The target is a deazaflavin-dependent nitroreductase family protein.

Target sequence: MDLKRWFYRDGRPNRVARVLDRATAGLYARGVAPNYLVTLRVRGRRTGKPVAVPLVMTVIDGERYLVSMLGEGSNWVRNVRAAAGEVTIRHGRDERVLLEEVVPRQRAPVLKEYLRRAPNARAHLPVAEDAPLVEFERVASRFPVFRVVSRAQP

Starting binder sequence: MEEMLDELVDVAEEAKSPFAAAYALSQLRNFVELVESGDASEEEAEEELRDGLEDAKDFKAAFDGN

Computed backbone of the complex, before any changes:
Amino acid sequence: MDLKRWFYRDGRPNRVARVLDRATAGLYARGVAPNYLVTLRVRGRRTGKPVAVPLVMTVIDGERYLVSMLGEGSNWVRNVRAAAGEVTIRHGRDERVLLEEVVPRQRAPVLKEYLRRAPNARAHLPVAEDAPLVEFERVASRFPVFRVVSRAQP
Amino acid sequence: MEEMLDELVDVAEEAKSPFAAAYALSQLRNFVELVESGDASEEEAEEELRDGLEDAKDFKAAFDGN
């Protein structure tokens, strides 16, 4: 079937465009802070075409991290693993990077800092922001964490 | 496919958390770009839409508080 013809026949593009326009304005009105929100782009594991997702970037001592709040089953994590960590992140400009998965026992400091920077995520993690680090260690295996490594150095 | 697309639009419009809304919108935009590329089969596009919708629904459920 011609997928473009299907998409454009029924006024569907106009409805989709209106939703995108209203939601973009709504995010600005709600004060989403773009200075620590990045766009991750990774090739789709089925199509090879870019898939983009907004993520909160966490920085600790100059090291950059990305966290999956949906856990192991999230679509972007599956795509990252299939792409061997090769992605582009946009935070002002595009940067080609490698995402290295952090082993579970090293995730806790990142998860704690993530909650501090993204308070809307607090209801999702079963750990209080001010809890001792050991409480984050208890849940760490459930939430993939990736370290952002520069690929600009051949 | 039409039902899943309508559902994704609904998720984007109904999300209360700005993160859940942004996530659903990114999945909607990913689908539009995939369609416009002309490179995906109907089966591939349906699978990508399904994955995006599932994640968007899970994100909304987690961040909108049930």
């Amino acid at each position: 079937m011609d997928l473009k013809r299907w998409f454009y026949r029924d006024g569907r593009p106009n409805r989709v465009a209106r939703v995108l326009d209203r939601a973009t304005a709504g995010l600005y009105a709600r004060g989403v802070a773009p200075n620590y929100l990045v766009t991750l782009r990774v090739r789709g594991r089925r199509t090879g075409k870019p898939v983009a997702v907004p993520l909160v970037m966490t920085v600790i001592d100059g090291e950059r991290y990305l966290v999956s709040m949906l856990g192991e089953g999230s679509n972007w994590v599956r795509n990252v693993r299939a792409a061997a960590g090769e992605v582009t992140i946009r935070h002002g400009r595009d940067e080609r990077v490698l995402l290295e998965e952090v082993v579970p026992r090293q995730r806790a400091p990142v998860l704690k800092e993530y909650l501090r920077r993204a308070p809307n995520a607090r209801a999702h993690l079963p750990v209080a922001e001010d809890a001792p680090l050991v409480e984050f260690e208890r849940v760490a295996s459930r939430f993939p964490v990736f370290r952002v490594v520069s690929r600009a150095q051949p | 496919m039409e039902e899943m697309l309508d559902e994704l639009v609904d998720v984007a419009e109904e999300a209360k958390s700005p993160f859940a809304a942004a996530y659903a919108l990114s999945q909607l935009r990913n689908f539009v770009e995939l369609v416009e590329s002309g490179d995906a089969s109907e089966e591939e596009a349906e699978e990508e839409l399904r994955d995006g919708l599932e994640d968007a629904k899970d994100f909304k459920a987690a961040f909108d508080g049930n």

All structures and effects on binding described here come from computation, not from experiment.

## Variant 1

What does p.Glu33Gln + p.Ala40Ser do to the starting binder?

Prediction: The pair is harmless, and the starting design remains the current lead. Binder Glu33, in helix 2, only grazes target Arg41, and the uncharged glutamine finds no lasting partner. In the following loop, Ser40 brushes target Leu3, as alanine does, and also Thr47. Both positions seem too peripheral for such mild substitutions to matter.

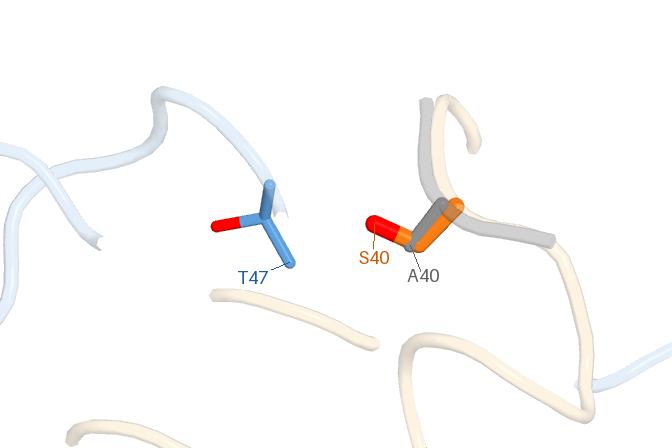
The p.Ala40Ser substitution near target Thr47, with the old side chain in gray, the new one in orange and the target in blue. Throughout, dashed lines are the polar contacts of just the one model drawn; some don't hold up in repeat predictions, and the text doesn't count them.

## Variant 2

How does the binder respond to the larger side chains of p.Asp39Glu + p.Ala62Ile?

Prediction: They are helpful, and this variant becomes the current lead. Binder Glu39 keeps the salt bridge that aspartate makes with target Lys49. In helix 3, Ala62 reaches only target His124, whereas isoleucine also meets Met69. Elsewhere, binder Glu48 gains a salt bridge to target Arg46. Fuller nonpolar contact at position 62 is a plausible contributor, though neither substitution is tested alone.

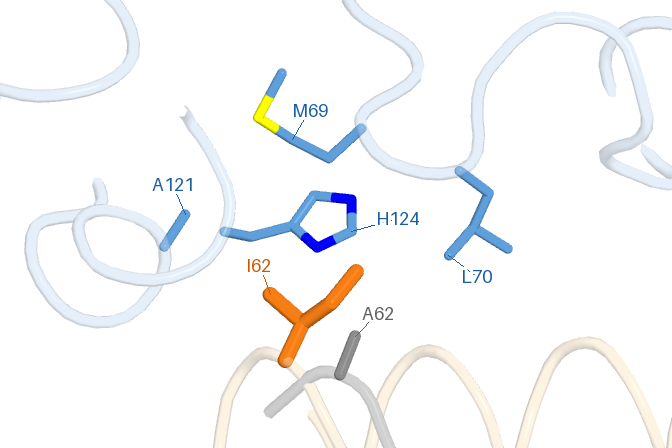
The p.Ala62Ile substitution among target Met69, Leu70, Ala121 and His124.

## Variant 3

What follows from p.Asn30Ala + p.Asp55Glu?

Prediction: The combination is very harmful and is dropped. In the current lead, binder Asn30 and Asp55 hydrogen-bond to the target backbone at Ala52 and Asn75, respectively. Alanine has no polar side chain, and glutamate holds its charge farther out, so either could disturb a bond that depends on precise geometry. The variant cannot be placed reliably on the target, so its contacts are unknown.

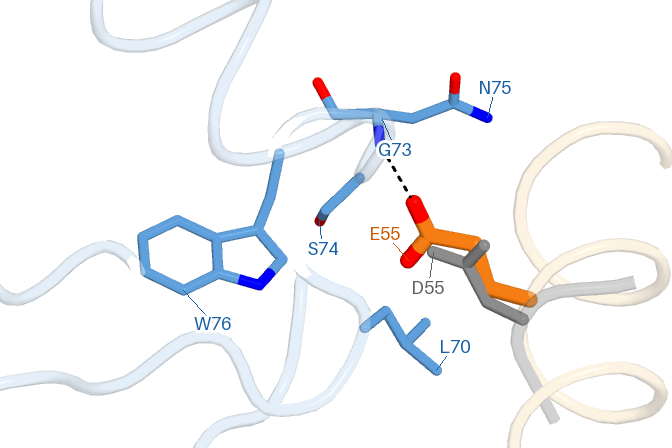
The p.Asp55Glu substitution with target Leu70, Gly73, Ser74, Asn75 and Trp76.

## Variant 4

What happens when p.Val9Trp + p.Leu28Tyr brings in aromatic rings?

Prediction: The rings are harmless but bring no gain, so the current lead stays. Binder position 9 keeps target Arg15 and exchanges Val19 for Val16, while position 28 leaves target Val16 and Leu20 for Trp6. The larger side chains appear to trade one nonpolar contact for another.

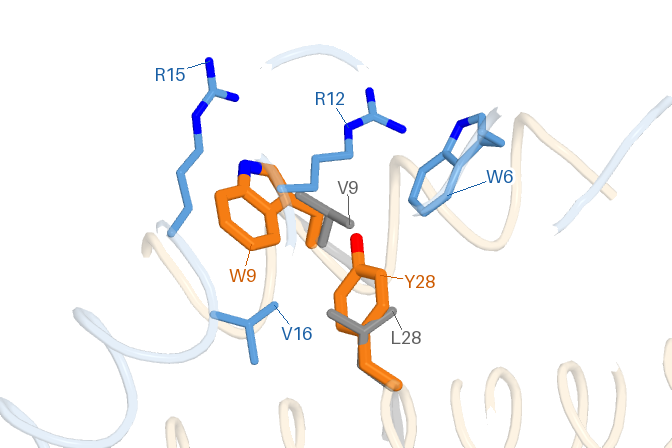
The p.Val9Trp + p.Leu28Tyr substitutions, with the old binder laid onto the new pose, beside target Trp6, Arg12, Arg15 and Val16.

## Variant 5

Does removing negative charge with p.Glu2Leu + p.Asp51Thr make a difference?

Prediction: It is harmful, and the current lead is kept. Binder Glu2 forms a salt bridge with target Arg12, and binder Asp51 with target Arg45 and Arg46. Leu2 rests against target Trp6 and Arg12 without pairing charges, and Thr51 merely skims target Asn75. Binder Glu48 also loses its bridge to Arg46. The likely cost is leaving the target's arginines without acidic partners.

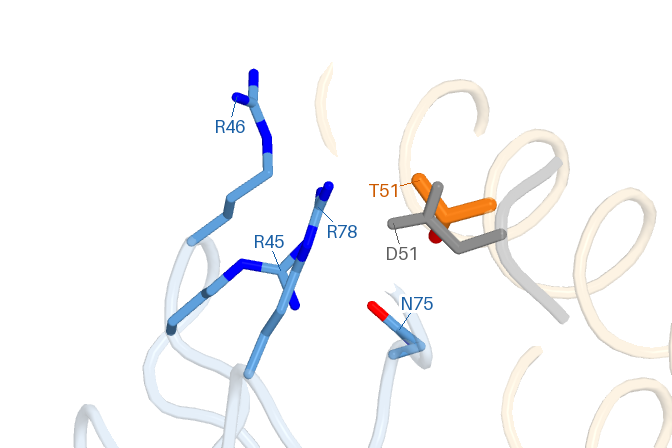
The p.Asp51Thr substitution with target Arg45, Arg46, Asn75 and Arg78.

## Variant 6

How does redistributing bulk along helix 2 with p.Ala22Leu + p.Leu34Ala turn out?

Prediction: The exchange is harmless and is not carried forward. Binder Leu22 settles against target Ala23 and Leu27, where alanine makes only faint contact with the target. Ala34, however, gives up leucine's contacts with target Thr47 and Lys49. Gain and loss may cancel, although the binder also shifts position, which blurs the comparison.

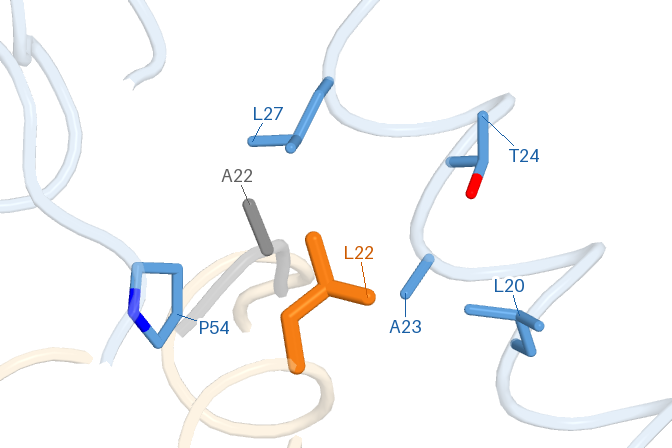
The p.Ala22Leu substitution near target Leu20, Ala23, Thr24, Leu27 and Pro54.

## Variant 7

What is the effect of p.Ala12Val + p.Phe19Glu?

Prediction: Together they are helpful, and both enter the current lead. Binder Val12 meets target Val19, which alanine hardly reaches. Binder Phe19 lies against target Leu37, Pro54 and Leu55, while glutamate instead hydrogen-bonds to target Tyr36 and Asn120. The gain could come from either site, but it suggests that a position with nonpolar neighbors can suit a polar side chain if hydrogen-bond donors are within reach.

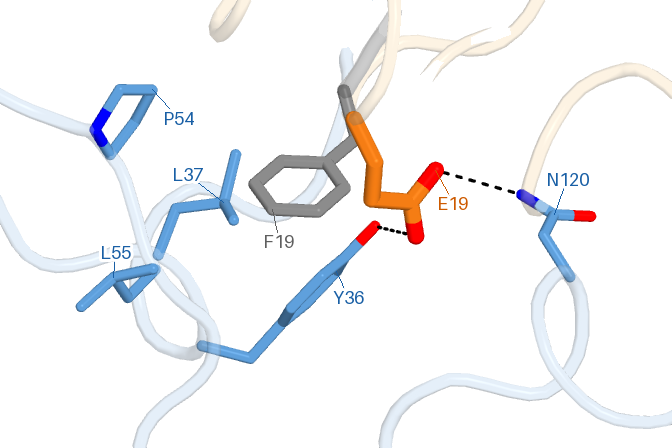
The p.Phe19Glu substitution among target Tyr36, Leu37, Pro54, Leu55 and Asn120.

## Variant 8

How does the design fare with p.Tyr23Arg + p.Asp58Pro?

Prediction: This pair is harmful, leaving the current lead in place. Binder Tyr23 covers target Val53 and Pro54, but arginine retains only Pro54. Binder Pro58 makes fuller contact with target Leu70 than aspartate does, yet proline lacks the backbone hydrogen that a helix uses for bonding. Strain in helix 3, loss of the aromatic ring, or both may be responsible.

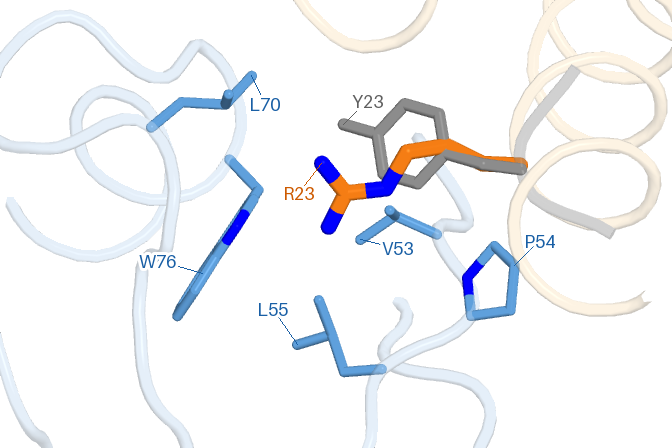
The p.Tyr23Arg substitution with target Val53, Pro54, Leu55, Leu70 and Trp76.

## Variant 9

What comes of p.Leu28Ile + p.Glu39Ala?

Prediction: The substitutions are harmless, and the current lead is unchanged. Binder Ile28 keeps leucine's contact with target Leu20 but not Val16. Ala39 still touches target Lys49, without the salt bridge. That bridge therefore seems dispensable, as charge pairs exposed to water often are.

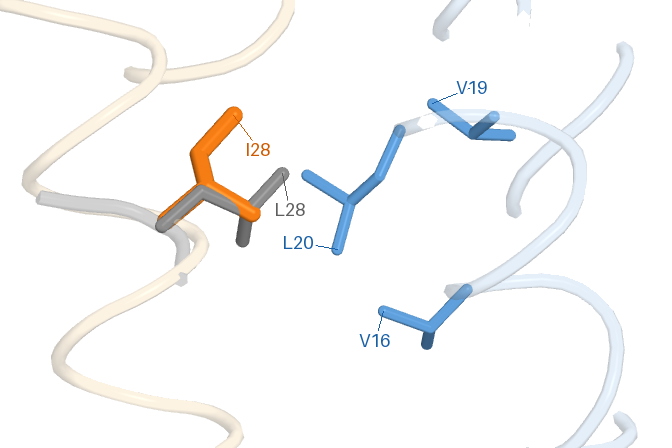
The p.Leu28Ile substitution beside target Val16, Val19 and Leu20.

## Variant 10

What do p.Glu48Trp + p.Phe63Met, both in helix 3, do to the design?

Prediction: They are severely harmful, and neither is kept. In the current lead, binder Glu48 pairs with target Arg46 and touches Thr47, while binder Phe63 sits against target Asn120 and Ala121. The variant yields no trustworthy bound arrangement, so blaming the lost charge or the lost phenyl ring is an inference from the old contacts alone.

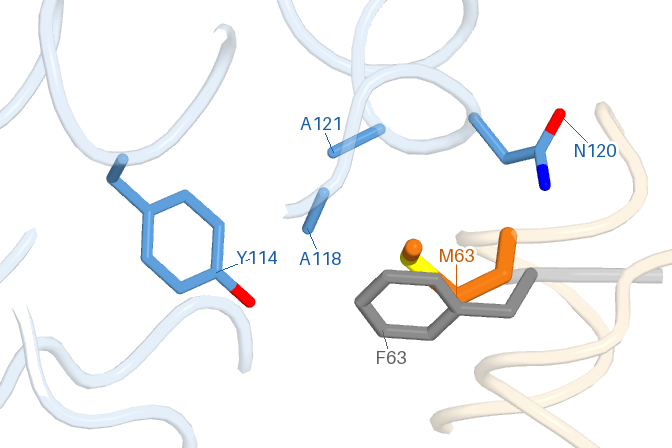
The p.Phe63Met substitution near target Tyr114, Ala118, Asn120 and Ala121.

## Variant 11

How does p.Glu13Asp + p.Glu19Met compare with the current lead?

Prediction: The change is harmful and is set aside. Binder Asp13 preserves the salt bridge to target Arg22 but loses glutamate's contact with Val19. Binder Met19 touches target Leu37 in place of the hydrogen bonds to Tyr36 and Asn120. This fits a preference for a good hydrogen-bond acceptor at binder position 19, though the shorter residue 13 may share the cost.

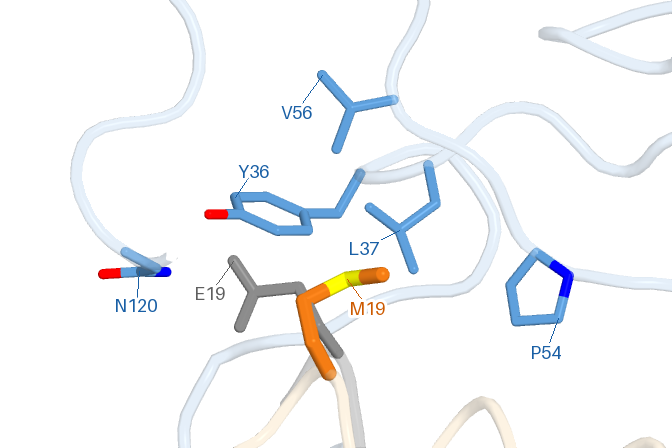
The p.Glu19Met substitution with target Tyr36, Leu37, Pro54, Val56 and Asn120.

## Variant 12

What results from p.Ala21Lys + p.Phe59Val?

Prediction: The pair is helpful and is carried into the current lead. Binder Lys21 touches target Leu27, as alanine does, and Val59 keeps phenylalanine's contact with target Leu70. The lysine also comes near the like charge of target Arg30, and binder Glu47 loses its salt bridge to target Arg46. These contacts do not explain the improvement.

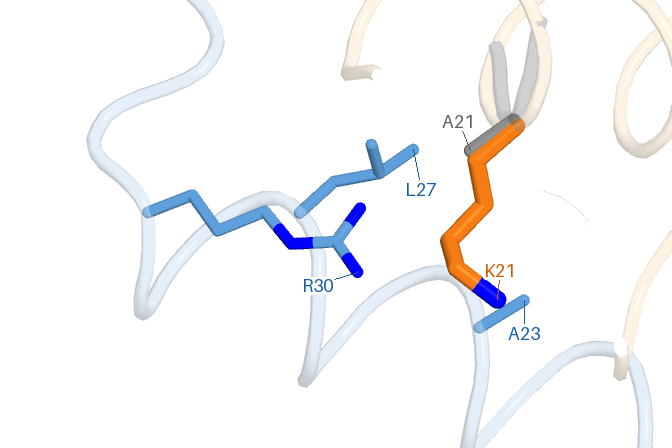
The p.Ala21Lys substitution beside target Ala23, Leu27 and Arg30.

## Variant 13

What if p.Glu19Val + p.Glu47Phe replaces acids with nonpolar side chains?

Prediction: The result is very harmful, so the current lead stands. Binder Val19 touches target Tyr36 but cannot reproduce glutamate's hydrogen bonds to it and to Asn120. Phe47 lies against target Arg46 as Glu47 does, while neighboring binder Glu48 loses its salt bridge to that arginine. Lost polar bonds at either site could account for the decline.

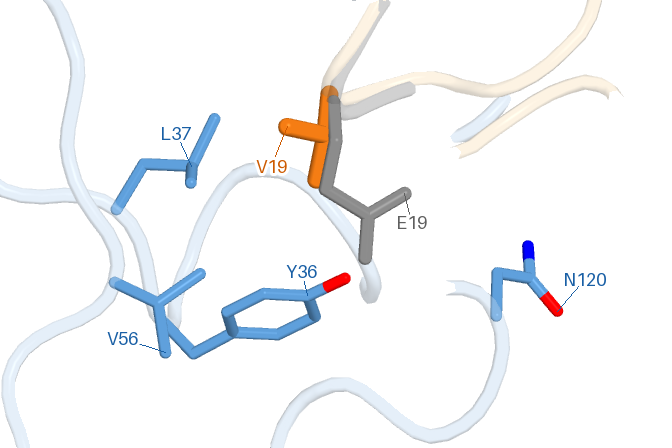
The p.Glu19Val substitution among target Tyr36, Leu37, Val56 and Asn120.

## Variant 14

Does p.Asp6Asn + p.Leu25Thr alter how the design performs?

Prediction: It is harmless, with no advantage over the current lead, which stays. Binder Asn6 replaces a salt bridge to target Arg15 with a hydrogen bond, which may be an adequate substitute. Thr25 keeps target Ala23 but loses Leu20, suggesting that the bulk of binder Leu25 is not needed.

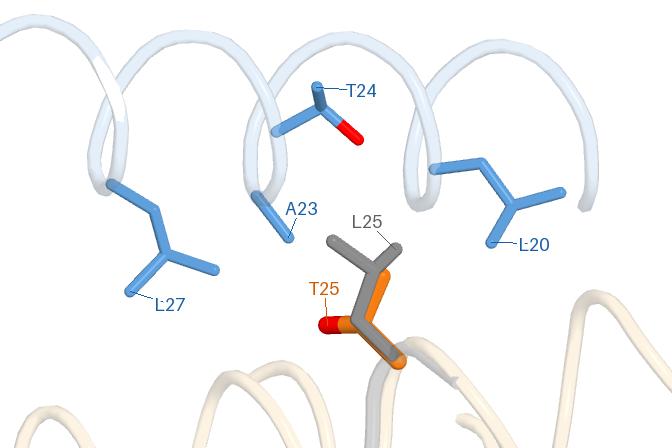
The p.Leu25Thr substitution near target Leu20, Ala23, Thr24 and Leu27.

## Variant 15

How does the binder take to p.Glu36Tyr + p.Glu48Ile?

Prediction: These substitutions are harmful and are discarded. Binder Glu36 hydrogen-bonds to target Tyr8 and, through its backbone, to Lys4, whereas tyrosine simply leans on target Phe7 and Tyr8. Ile48 keeps target Thr47 but cannot pair with Arg46. The new nonpolar contact apparently fails to repay the polar bonds given up.

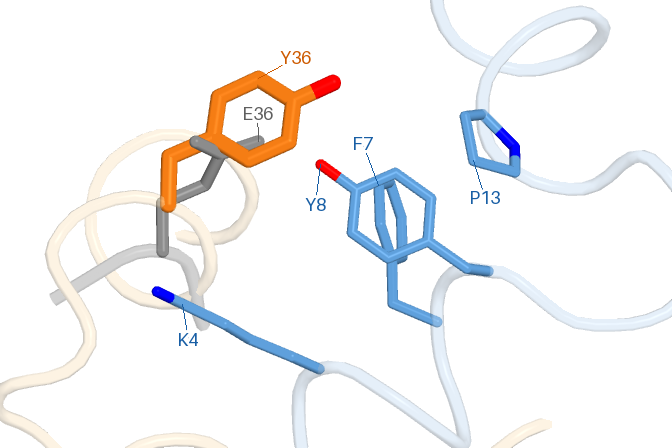
The p.Glu36Tyr substitution with target Lys4, Phe7, Tyr8 and Pro13.

## Variant 16

What does trimming side chains with p.Leu25Ala + p.Asp58Gly do?

Prediction: The trimming is helpful, and this variant takes over as the current lead. Binder Ala25 only grazes target Leu20 and Ala23, which leucine contacts fully, and position 58 hardly reaches target Leu70 before or after. Elsewhere, binder Val32 gains contact with target Phe7, and binder Asp55 with target Ser74. Less bulk may let the helices settle differently, but the contacts at the substituted sites do not explain the gain.

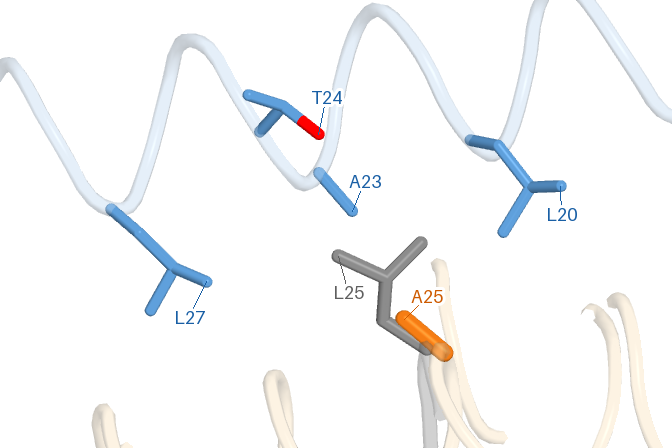
The p.Leu25Ala substitution beside target Leu20, Ala23, Thr24 and Leu27.

## Variant 17

What happens with the smaller residues of p.Glu36Gly + p.Ile62Ala?

Prediction: They are harmful, and the current lead is retained. Binder Gly36 keeps the backbone hydrogen bond to target Lys4, which needs no side chain, but loses the bond to Tyr8. Binder Ile62 spans target Met69, Leu70, Ala121 and His124, while alanine reaches only His124. Either loss may matter, in keeping with variants 2 and 15.

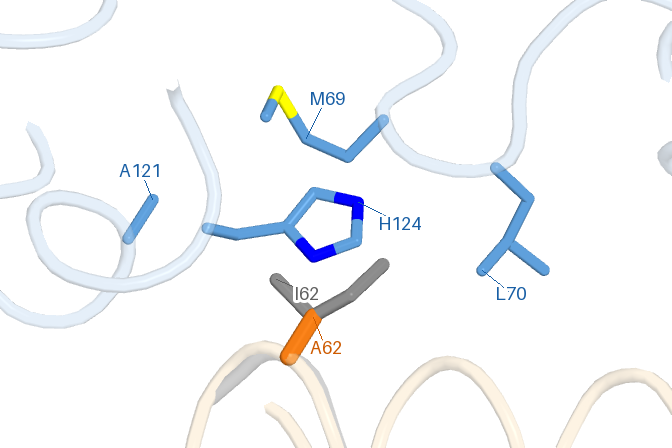
The p.Ile62Ala substitution among target Met69, Leu70, Ala121 and His124.

## Variant 18

How does p.Tyr23Phe + p.Phe63Ala affect the design?

Prediction: The pair is strongly harmful and is not adopted. Binder Phe23 preserves tyrosine's contacts with target Val53 and Pro54. Ala63, unlike phenylalanine, misses target Ala121 and scarcely meets Asn120, and neighboring binder Ile62 loses target Leu70. The missing ring at position 63 is the likelier cause, consistent with variant 10, although no variant isolates it.

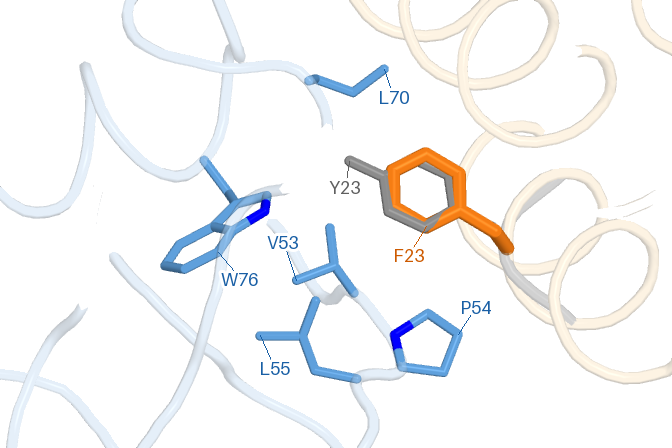
The p.Tyr23Phe substitution with target Val53, Pro54, Leu55, Leu70 and Trp76.

## Variant 19

What is the outcome of lengthening side chains with p.Ala22Gln + p.Asp55Glu?

Prediction: The effect is harmful, so the current lead holds. Binder Gln22 keeps target Pro54 and adds contact with Leu27 and a hydrogen bond to the backbone of Ala23. Glu55 retains aspartate's contacts with target Leu70, Ser74 and Asn75, but nearby binder Asp51 loses its salt bridge to target Arg45. The longer acid may displace its neighbors, which would fit variant 3, though its own contacts reveal no penalty.

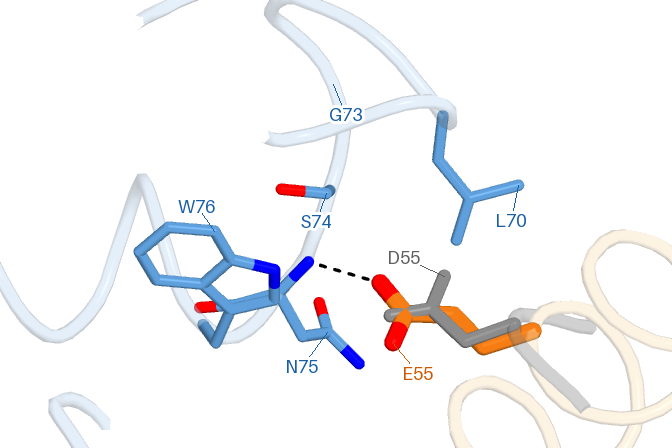
The p.Asp55Glu substitution near target Leu70, Gly73, Ser74, Asn75 and Trp76.

## What this target wants from a binder

The best design overall is variant 16, which is predicted to be far better than the start and has a confidently modelled interface. It carries p.Ala12Val + p.Phe19Glu + p.Ala21Lys + p.Leu25Ala + p.Asp39Glu + p.Asp58Gly + p.Phe59Val + p.Ala62Ile.

Final binder sequence: MEEMLDELVDVVEEAKSPEAKAYAASQLRNFVELVESGEASEEEAEEELRDGLEDAKGVKAIFDGN

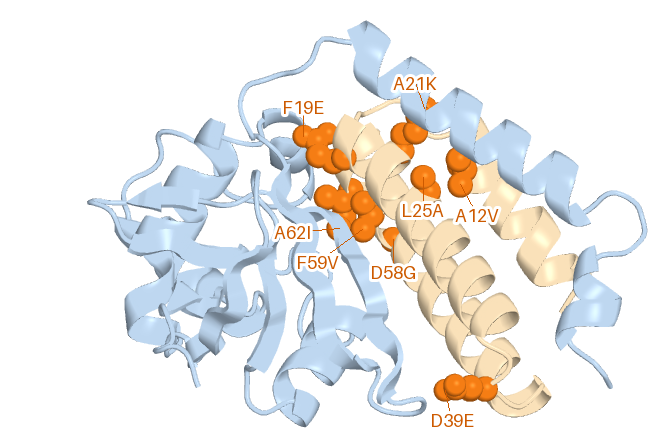
The whole final complex, with the target in pale blue, the binder in pale orange and the side chains that differ from the start as orange spheres.

Because the substitutions come in pairs, preferences at single positions are inferred. In helix 3, the predictions favor acidic binder residues at 48 and 51, facing target Arg45, Arg46 and Arg78, and the short aspartate at 55, bonded to the backbone of target Asn75. At the end of that helix they favor substantial nonpolar side chains, with binder Ile62 and Phe63 covering the target surface around Met69, Ala121 and His124.

In helix 2, the predictions favor binder Glu19 for hydrogen bonds to target Tyr36 and Asn120, and binder Glu36 for its bond to target Tyr8. They also support keeping binder Tyr23 over target Val53 and Pro54 and, less certainly, binder Asn30 against the backbone of target Ala52. Small alanine suits binder position 25, and in helix 1, Val12 offers a nonpolar partner to target Val19. Binder positions 6, 9, 28, 33, 34, 39 and 40 tolerate the alternatives tried.

The predictions disfavor replacing the bonded acids at binder positions 19, 36, 48 and 51 with uncharged residues, lengthening Asp55, shrinking Ile62 or Phe63, and placing proline within helix 3.